Scientist: The target is an SDR family NAD(P)-dependent oxidoreductase from Burkholderia ubonensis.

Target sequence: MAPLVADLAVPEQVEAIVRTLAARFPTVDAIVNAAGGHVLRQSPPDAYADCLAGVARRWTDNFRKNTLSAVLLTEALLPHLRQPGGRIVFLSSIAAFRGSGVGCYGASKAALHPYTADLAKALGPKGVTVNTVAPGFVADTAFFGAALSDVQRKDKVAESLNGRAGTPDDIANTIGWLASPDALHVTGQVIQVNGGAERSR

Starting nanobody: QVQLVESGGGLVQAGGTLKLSCAASGSISNLDQMAWYRQAPGKQRELVASINSDDKTYYADSVKGRFTISKDNAENTLYLRMNSLKPEDTAVYYCKAIQIVGDTEYGYWGQGTQVTVSS

Backbone model:
């Protein structure tokens, strides 16, 4: 399976990869929007000035990375999505419910929640489901840049009611279920997968 | 929770050299980014240089080629070596660290150290 490389926040690049995809696979069964992350972890150490311009840049960069990218890919793939039977899944975060400390990341993920509701309303009559998965703390070295200390890990694990961090498989299993025929009556939902660290909203 | 203490500031003649230090109360290998900022009287605080956990660096255009940011994980210390100092470099210099824990970002600031460059 060959990857297609694009900046998903750039419409022309999204259009190009969708044209390539559609030439090989004219019908898409599921869209899983898993790209994203904290801007500071994955960008060069860029200057977020201690001023309003720096605030605007941090918010704009997070919105591009976590919100706009998912919207553009989804909108470009909609004409190719199987109807009935298509599936759309977004990834949010527990930070959408609790904040992310600086307010940028959590807000950018929370923006996907009303988009999920809007798409589910529009596509439900066409037999498509649209859902968002909101993970909690997931133990995955790729997501955190620097290694967490034992104290930091214990603190995050203590938030979960089942006494453990989530795994990538915990998230993938829920996504797989939502994309399956077994989840046909589940749509428009934000499903938290965090071992109970955040409950009911 | 991470405390940062700057040192090494002082008075120096134009063209001179200073080395600033920022000692952290804990391991800096766990920090996602560290940076030096400065604030001259009557101006906004500005980023001077930064270094991330992958040792990638950034320098403001006004200091590029003259200043070098570095860190020593064993000593838990961030450095700024300042060469070819100009009166325009006169400012209070602050150390900053950013740590991401799960989905939460935490920021820590030092108290600052004065650098004065005489003409």
């Amino acid at each position: 399976m060959a990857p297609l490389v694009a900046d998903l926040a750039v419409p022309e690049q999204v259009e190009a990869i969708v044209r390539t995809l559609a030439a090989r696979f004219p019908t898409v069964d599921a869209i899983v929007n898993a790209a994203g992350g904290h801007v500071l972890r994955q960008s060069p150490p860029d200057a977020y000035a201690d001023c309003l311009a720096g605030v605007a840049r941090r918010w704009t960069d997070n919105f591009r990375k976590n919100t706009l990218s998912a919207v553009l890919l989804t909108e470009a793939l909609l004409p190719h999505l199987r109807q009935p039977g298509g599936r759309i899944v977004f990834l949010s975060s527990i930070a959408a419910f609790r904040g992310s400390g600086v307010g940028c990341y959590g807000a950018s993920k929370a923006a996907l929640h009303p988009y999920t509701a809007d798409l589910a309303k529009a596509l439900g009559p066409k037999g498509v489901t649209v859902n968002t998965v909101a993970p909690g703390f997931v133990a995955d070295t790729a997501f955190f840049g620097a290694a967490l200390s034992d104290v930091q890990r214990k603190d995050k694990v203590a938030e979960s009611l089942n006494g453990r961090a989530g795994t990538p498989d915990d998230i993938a299993n829920t996504i797989g279920w939502l994309a399956s025929p077994d989840a046909l009556h589940v749509t428009g939902q934000v499903i938290q997968v965090n071992g109970g660290a955040e409950r009911s909203r | 929770q991470v405390q940062l203490v700057e040192s090494g500031g002082g008075l120096v003649q134009a063209g001179g050299t200073l080395k600033l230090s920022c000692a952290a109360s804990g391991s800096i290998s766990n920090l996602d980014q560290m940076a030096w900022y400065r604030q001259a009287p009557g101006k906004q605080r500005e980023l001077v240089a930064s270094i991330n956990s992958d040792d990638k660096t950034y320098y403001a255009d006004s200091v590029k080629g003259r200043f070098t940011i570095s860190k020593d994980n064993a000593e838990n210390t961030l450095y700024l070596r300042m060469n070819s100092l100009k009166p325009e470099d006169t400012a209070v210099y602050y150390c900053k660290a950013i740590q991401i824990v799960g989905d939460t970002e935490y920021g820590y600031w030092g108290q600052g150290t004065q650098v004065t460059v005489s003409s």

Colleague: The structures and binding outcomes here are all predictions, with no measured affinities to back them.

Scientist: Numbering sequentially along each chain, what do D103G and E105L in the binder's CDR3 do?

Colleague: Predicted affinity is far lower. Binder D103 hydrogen-bonds to target S93, rests against Y105 and bonds to H38 through its backbone. Binder E105 also hydrogen-bonds to target H38 and pairs backbones with S100. The mutant has no reliable placement, plausibly because neither glycine nor leucine can replace a carboxylate's hydrogen bonds. The starting design remains the baseline.

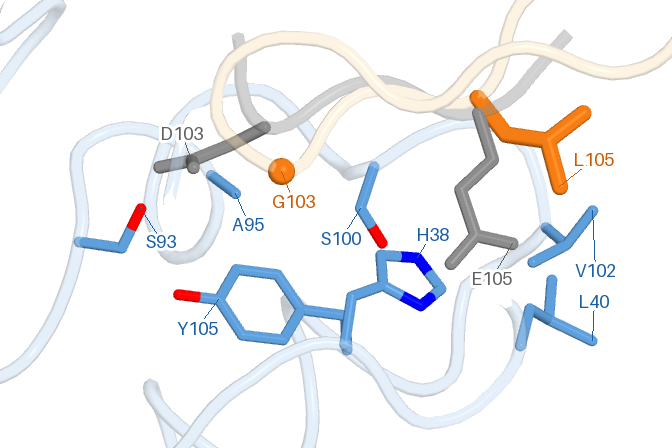
Binder mutations D103G and E105L, with old side chains gray, new ones orange, and target residues including H38, S93, S100 and Y105 blue. In every panel, a dashed line is a polar contact in that particular model; the text goes by what most predictions agree on, which may be fewer bonds.

Scientist: What about E105L with Q99H and G102N?

Colleague: That mutant underperforms in silico. Besides E105, it alters binder Q99, which hydrogen-bonds to target Q152, and binder G102, which grazes target H38, R41 and F137. Lost polar contacts or crowding could be responsible, but its binding geometry is too uncertain to tell.

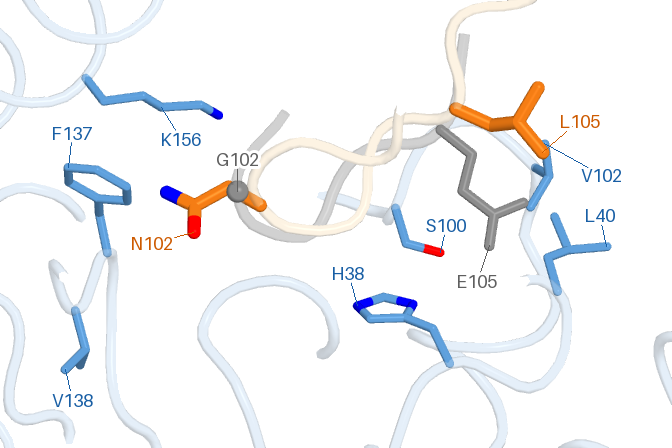
E105L and G102N, shown with target H38, S100 and F137.

Scientist: And S29I, in CDR1?

Colleague: Predicted affinity is higher, and this becomes the baseline. Neither the small, polar serine nor the hydrophobic isoleucine keeps a consistent contact with the target, so the contacts don't explain the gain.

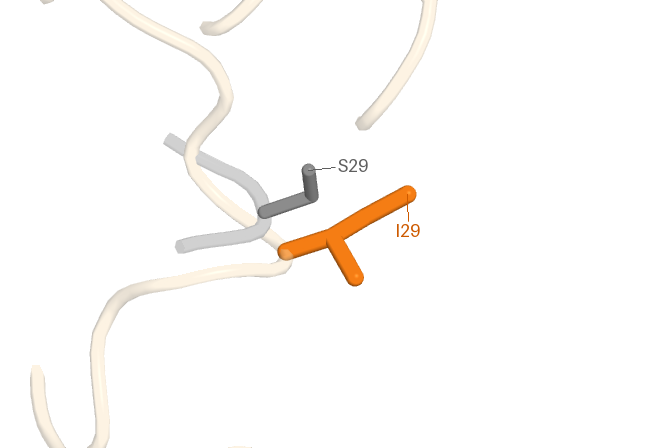
S29I, with no target residue near enough to draw.

Scientist: How do T57R, I100E and G107N fare on top of that?

Colleague: By the model, the mutant is much less likely to bind. Binder I100 in CDR3 lies against target H38, L40 and R41, whereas binder T57 and G107 only brush target P44 and V102, respectively. No clear binding mode emerges. Burying a charge where isoleucine sits may be costly, though the other mutations could contribute.

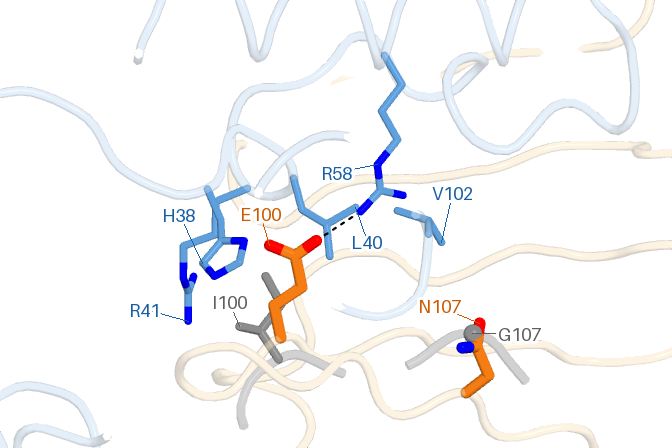
I100E and G107N, with target H38, L40, R41 and V102.

Scientist: What happens with S50L and T57I in CDR2?

Colleague: The pair outperforms the baseline in silico and is carried forward. Both old residues only skim target P44 in the preceding model. Now binder L50 rests against target P45, which I57 touches lightly, and binder E105 gains contact with target G103. A nonpolar side chain may suit the proline ring, but neither mutation can take the credit alone.

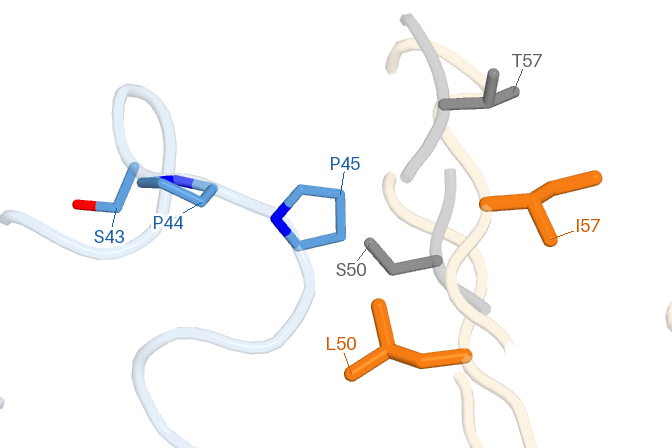
S50L and T57I beside target S43, P44 and P45.

Scientist: Then L50I, K96T and I100F?

Colleague: Predicted affinity drops sharply. In the baseline, binder L50 meets target P45, binder K96 grazes target D50, and binder I100 fits against target H38, L40 and R41. The mutant cannot be placed with confidence. Positions 50 and 100 stay hydrophobic, so shape may matter, as may the lost lysine charge.

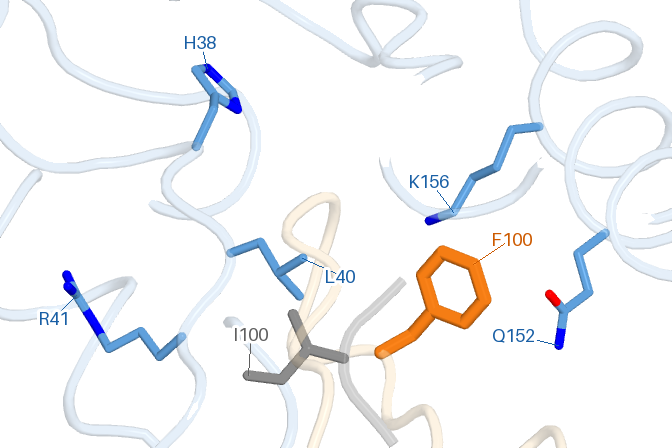
I100F, with target H38, L40 and R41.

Scientist: What does E105D do alone?

Colleague: It makes binding far less likely, by the model. In this baseline, binder E105 lies along target V102 and G103 and forms backbone-to-backbone hydrogen bonds with target S100 and V102. Aspartate keeps the charge but is one methylene shorter, and no dependable complex results. I infer that glutamate's reach, or the backbone shape it favors, matters beyond its charge.

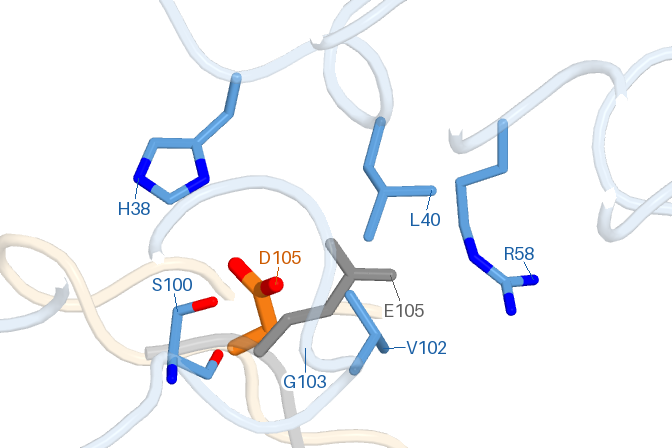
E105D, with target R58, S100, V102 and G103.

Scientist: And I57V?

Colleague: Predicted affinity is essentially unchanged, so the baseline keeps I57. Either side chain makes only glancing contact with target P45, which suggests that isoleucine's extra carbon does little at the interface.

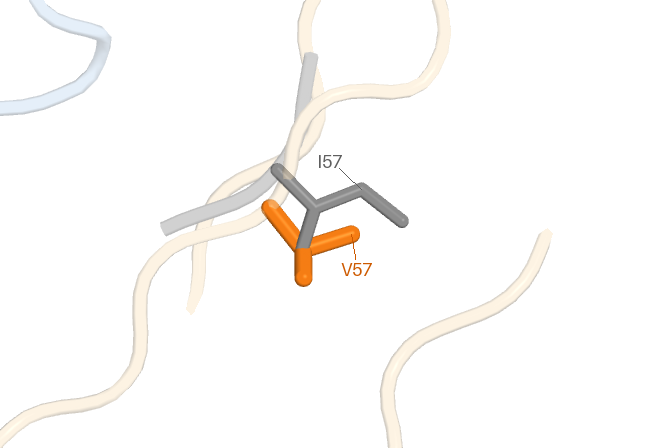
I57V, with no target residue within drawing range.

Scientist: How about D32A, Y58H and T104Q, one in each CDR?

Colleague: This mutant underperforms badly in silico. Binder D32 loses its salt bridge to target R41, and binder position 58 loses contact with target D46. Binder Q104 still touches target S100 and adds a hydrogen bond to the G99 backbone.

The nanobody also shifts. Its L31 and E105 gain contacts with target A147 and L40, respectively, while its Y37 loses a hydrogen bond to the target D50 backbone, its L47 leaves target A49, and its E105 leaves target G103. The new contacts apparently fail to make up for the old.

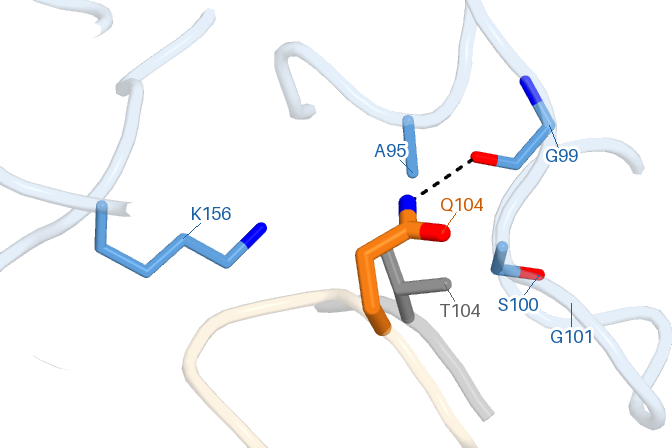
T104Q, with target G99, S100 and G101.

Scientist: What do I100F and D103E give?

Colleague: Much lower predicted affinity, with no trustworthy arrangement on the target. Both preserve chemical character while adding size. Phenylalanine may crowd target H38, L40 and R41, and glutamate may overshoot aspartate's position against target S93 and Y105. Their effects can't be separated here.

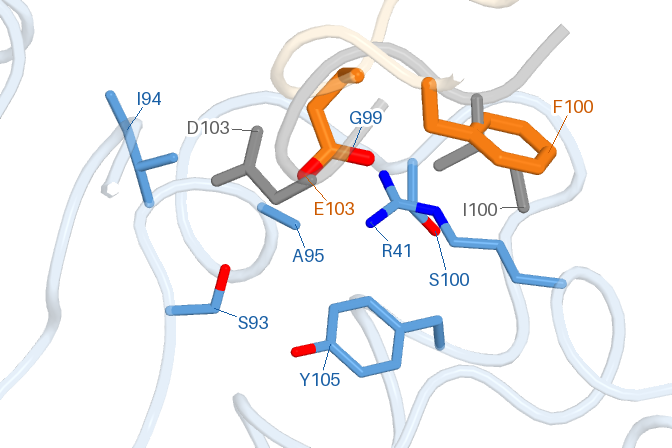
D103E and I100F, with target R41, S93 and Y105.

Scientist: Suppose position 29 goes back to serine, with I29S?

Colleague: It performs about the same in silico, and I29 stays. Again neither residue has a lasting target contact. The earlier advantage of isoleucine doesn't reappear in this background, so I wouldn't make a rule of it.

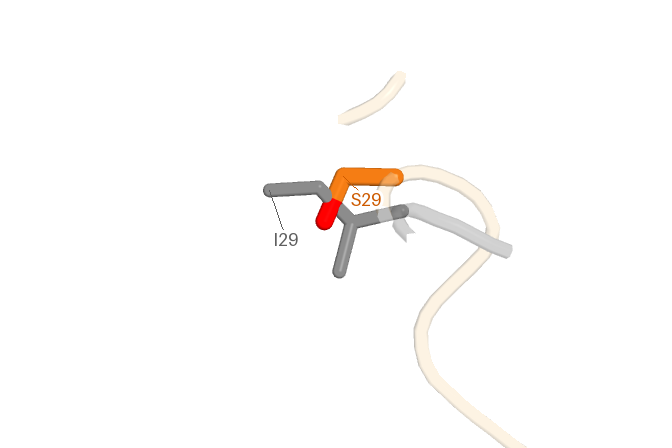
I29S, with no target residue close enough to show.

Scientist: And Y58N with Y106W?

Colleague: The model makes this mutant far less likely to bind. Binder Y58 leans on target D46, while binder Y106 just reaches target V102 and K156. Asparagine gives up a broad aromatic surface and tryptophan adds bulk. Either could hurt, but the mutant's own contacts are unresolved.

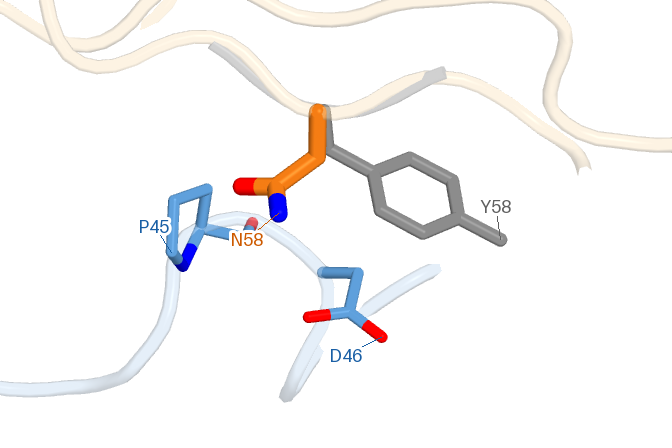
Y58N laid onto the earlier design's pose, with target P45 and D46.

Scientist: What about L50E, I100L and Y106M?

Colleague: They underperform by a wide margin in silico, leaving no credible placement. Glutamate brings a charge to where binder L50 meets target P45, leucine changes the branching against target H38, L40 and R41, and methionine replaces a lightly engaged ring. The first two alter closer contacts, making them likelier causes, though neither is isolated.

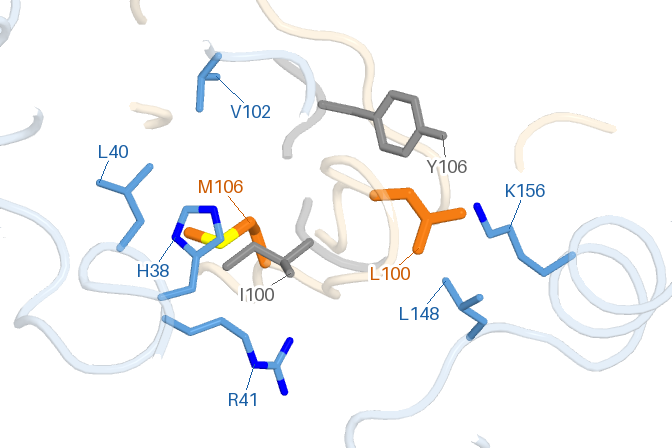
I100L and Y106M, with target H38, L40, R41, V102 and K156.

Scientist: How do D32L, I57L and Y58R turn out?

Colleague: Predicted affinity is far lower. Leucine cannot reproduce binder D32's salt bridge to target R41, and arginine replaces the ring lying against target D46. Binder I57 hardly engages target P45, so it may matter less. Without a reliable mutant complex, that remains inference.

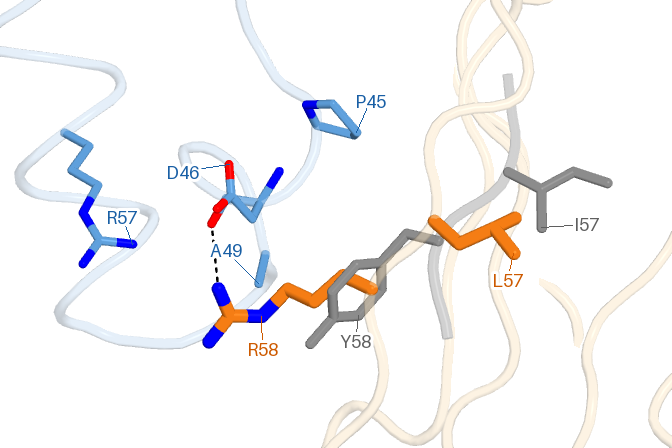
Y58R and I57L, with target P45, D46 and A49.

Scientist: And Y58R by itself?

Colleague: It is less likely to bind, by the model. Binder R58 does form a salt bridge with target D46, and binder L50 and K56 gain contacts with target A47 and P45, respectively. But in the binder framework, Y37 loses its hydrogen bond and packing with target D50, and L47 comes away from target A49. The new charge pair seems not to repay the disturbance around it.

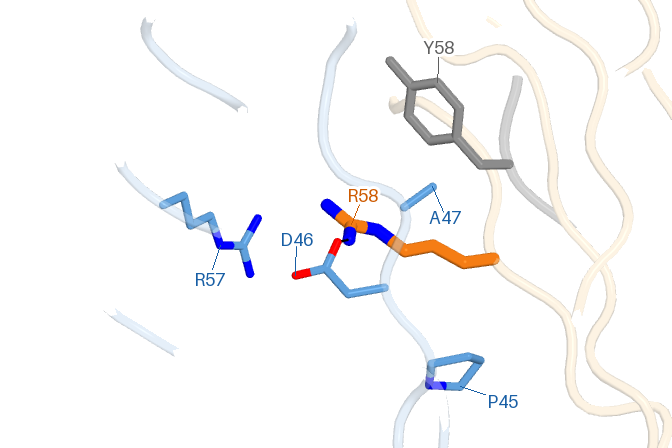
Y58R beside target P45, D46 and A47.

Scientist: What if Y58R comes with D103Y?

Colleague: Predicted affinity falls far below the baseline, and the model finds no convincing fit. Alongside the change at target D46, a large ring replaces the compact aspartate that meets target S93 and Y105. Since Y58R alone costs less, D103Y probably adds damage, perhaps by crowding that polar site.

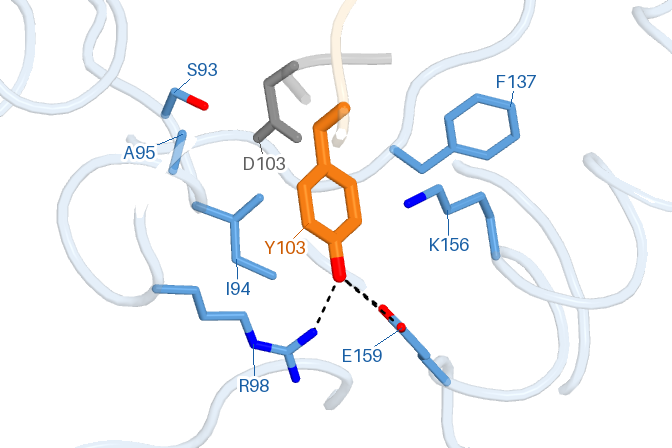
D103Y, with target S93, I94, A95 and F137.

Scientist: What do L50S, D55G and K56S do in CDR2?

Colleague: Together they outperform the baseline in silico, and all are kept. Binder S50 retains contact with target P45 and hydrogen-bonds to its backbone, which leucine's side chain cannot do. Binder S56 settles against the same proline, which lysine only grazes. Position 55 has no consistent contact before or after.

Elsewhere, binder N52 gains a hydrogen bond to the target S43 backbone, and binder I29 and L47 reach target S149 and D46, respectively. Smaller residues may let CDR2 sit closer, but the gain belongs to the set.

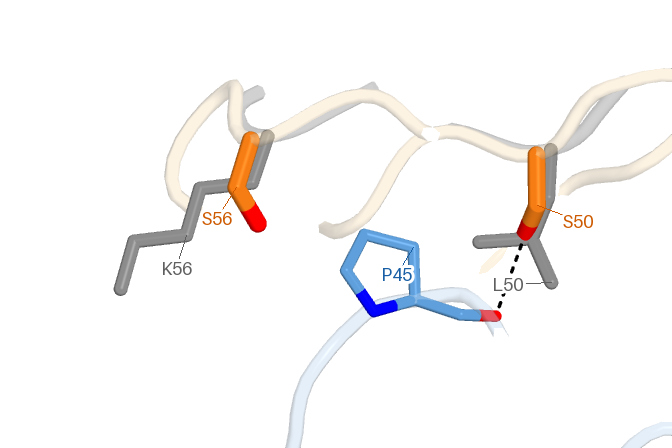
L50S and K56S beside target P45.

Scientist: And D32R with T104S?

Colleague: Binding is much less likely, by the model, so the baseline stands. D32R puts a positive charge where the binder pairs with target R41, and T104S trims a methyl group from a residue touching target S100. Repulsion is the natural suspect, though the mutant has no well-defined placement to confirm it.

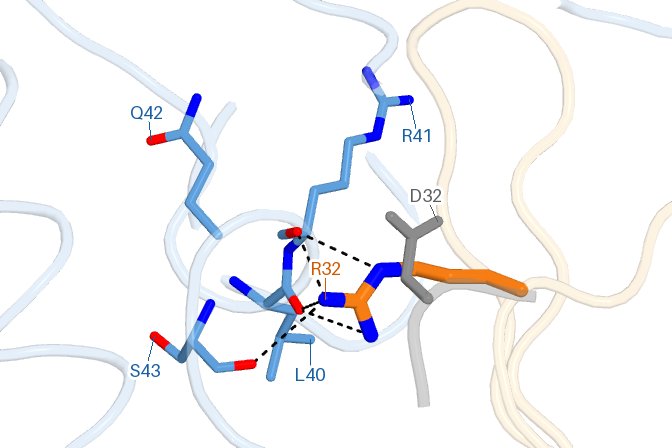
D32R, with target L40, R41, Q42 and S43.

Scientist: Which design is best overall?

Colleague: The one carrying S29I, D55G, K56S and T57I, with position 50 back at serine. It far outperforms the start in silico, although confidence in its modelled interface is only moderate.

Final nanobody: QVQLVESGGGLVQAGGTLKLSCAASGSIINLDQMAWYRQAPGKQRELVASINSDGSIYYADSVKGRFTISKDNAENTLYLRMNSLKPEDTAVYYCKAIQIVGDTEYGYWGQGTQVTVSS

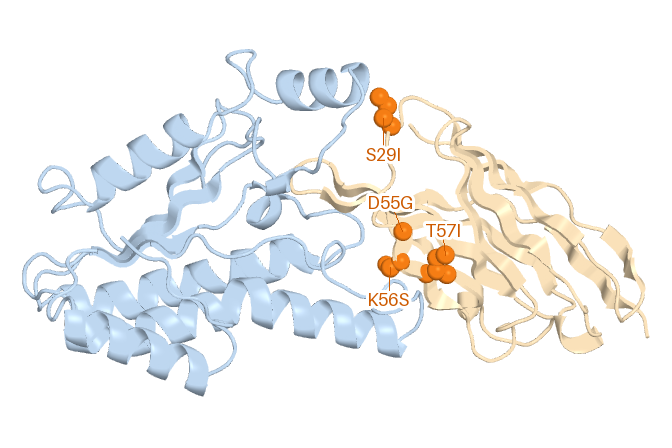
The whole final complex, with the target pale blue, the binder pale orange, and side chains that differ from the start as orange spheres.

Scientist: So what does this target want from a binder?

Colleague: The predictions favor a closely fitted CDR3: isoleucine at 100 against target H38, L40 and R41, a compact aspartate at 103 for target S93 and Y105, and glutamate at 105. In the final model, that glutamate pairs backbones with target S100 and V102 and forms a salt bridge with target R58. In CDR1, they favor an acidic residue at 32 opposite target R41.

Around target S43 to D46, they favor small polar residues at binder 50 and 56, accompanied by glycine at 55 and tyrosine at 58, with isoleucine or valine at 57. The binder's framework contacts from Y37 and L47 to target D50 and A49 also look worth preserving.

The clearest things to avoid are shortening binder E105 and exchanging Y58 for arginine, since each lowers predicted affinity alone. Every mutant replacing binder D32, I100 or D103 also fares far worse in silico, though always in company with other mutations.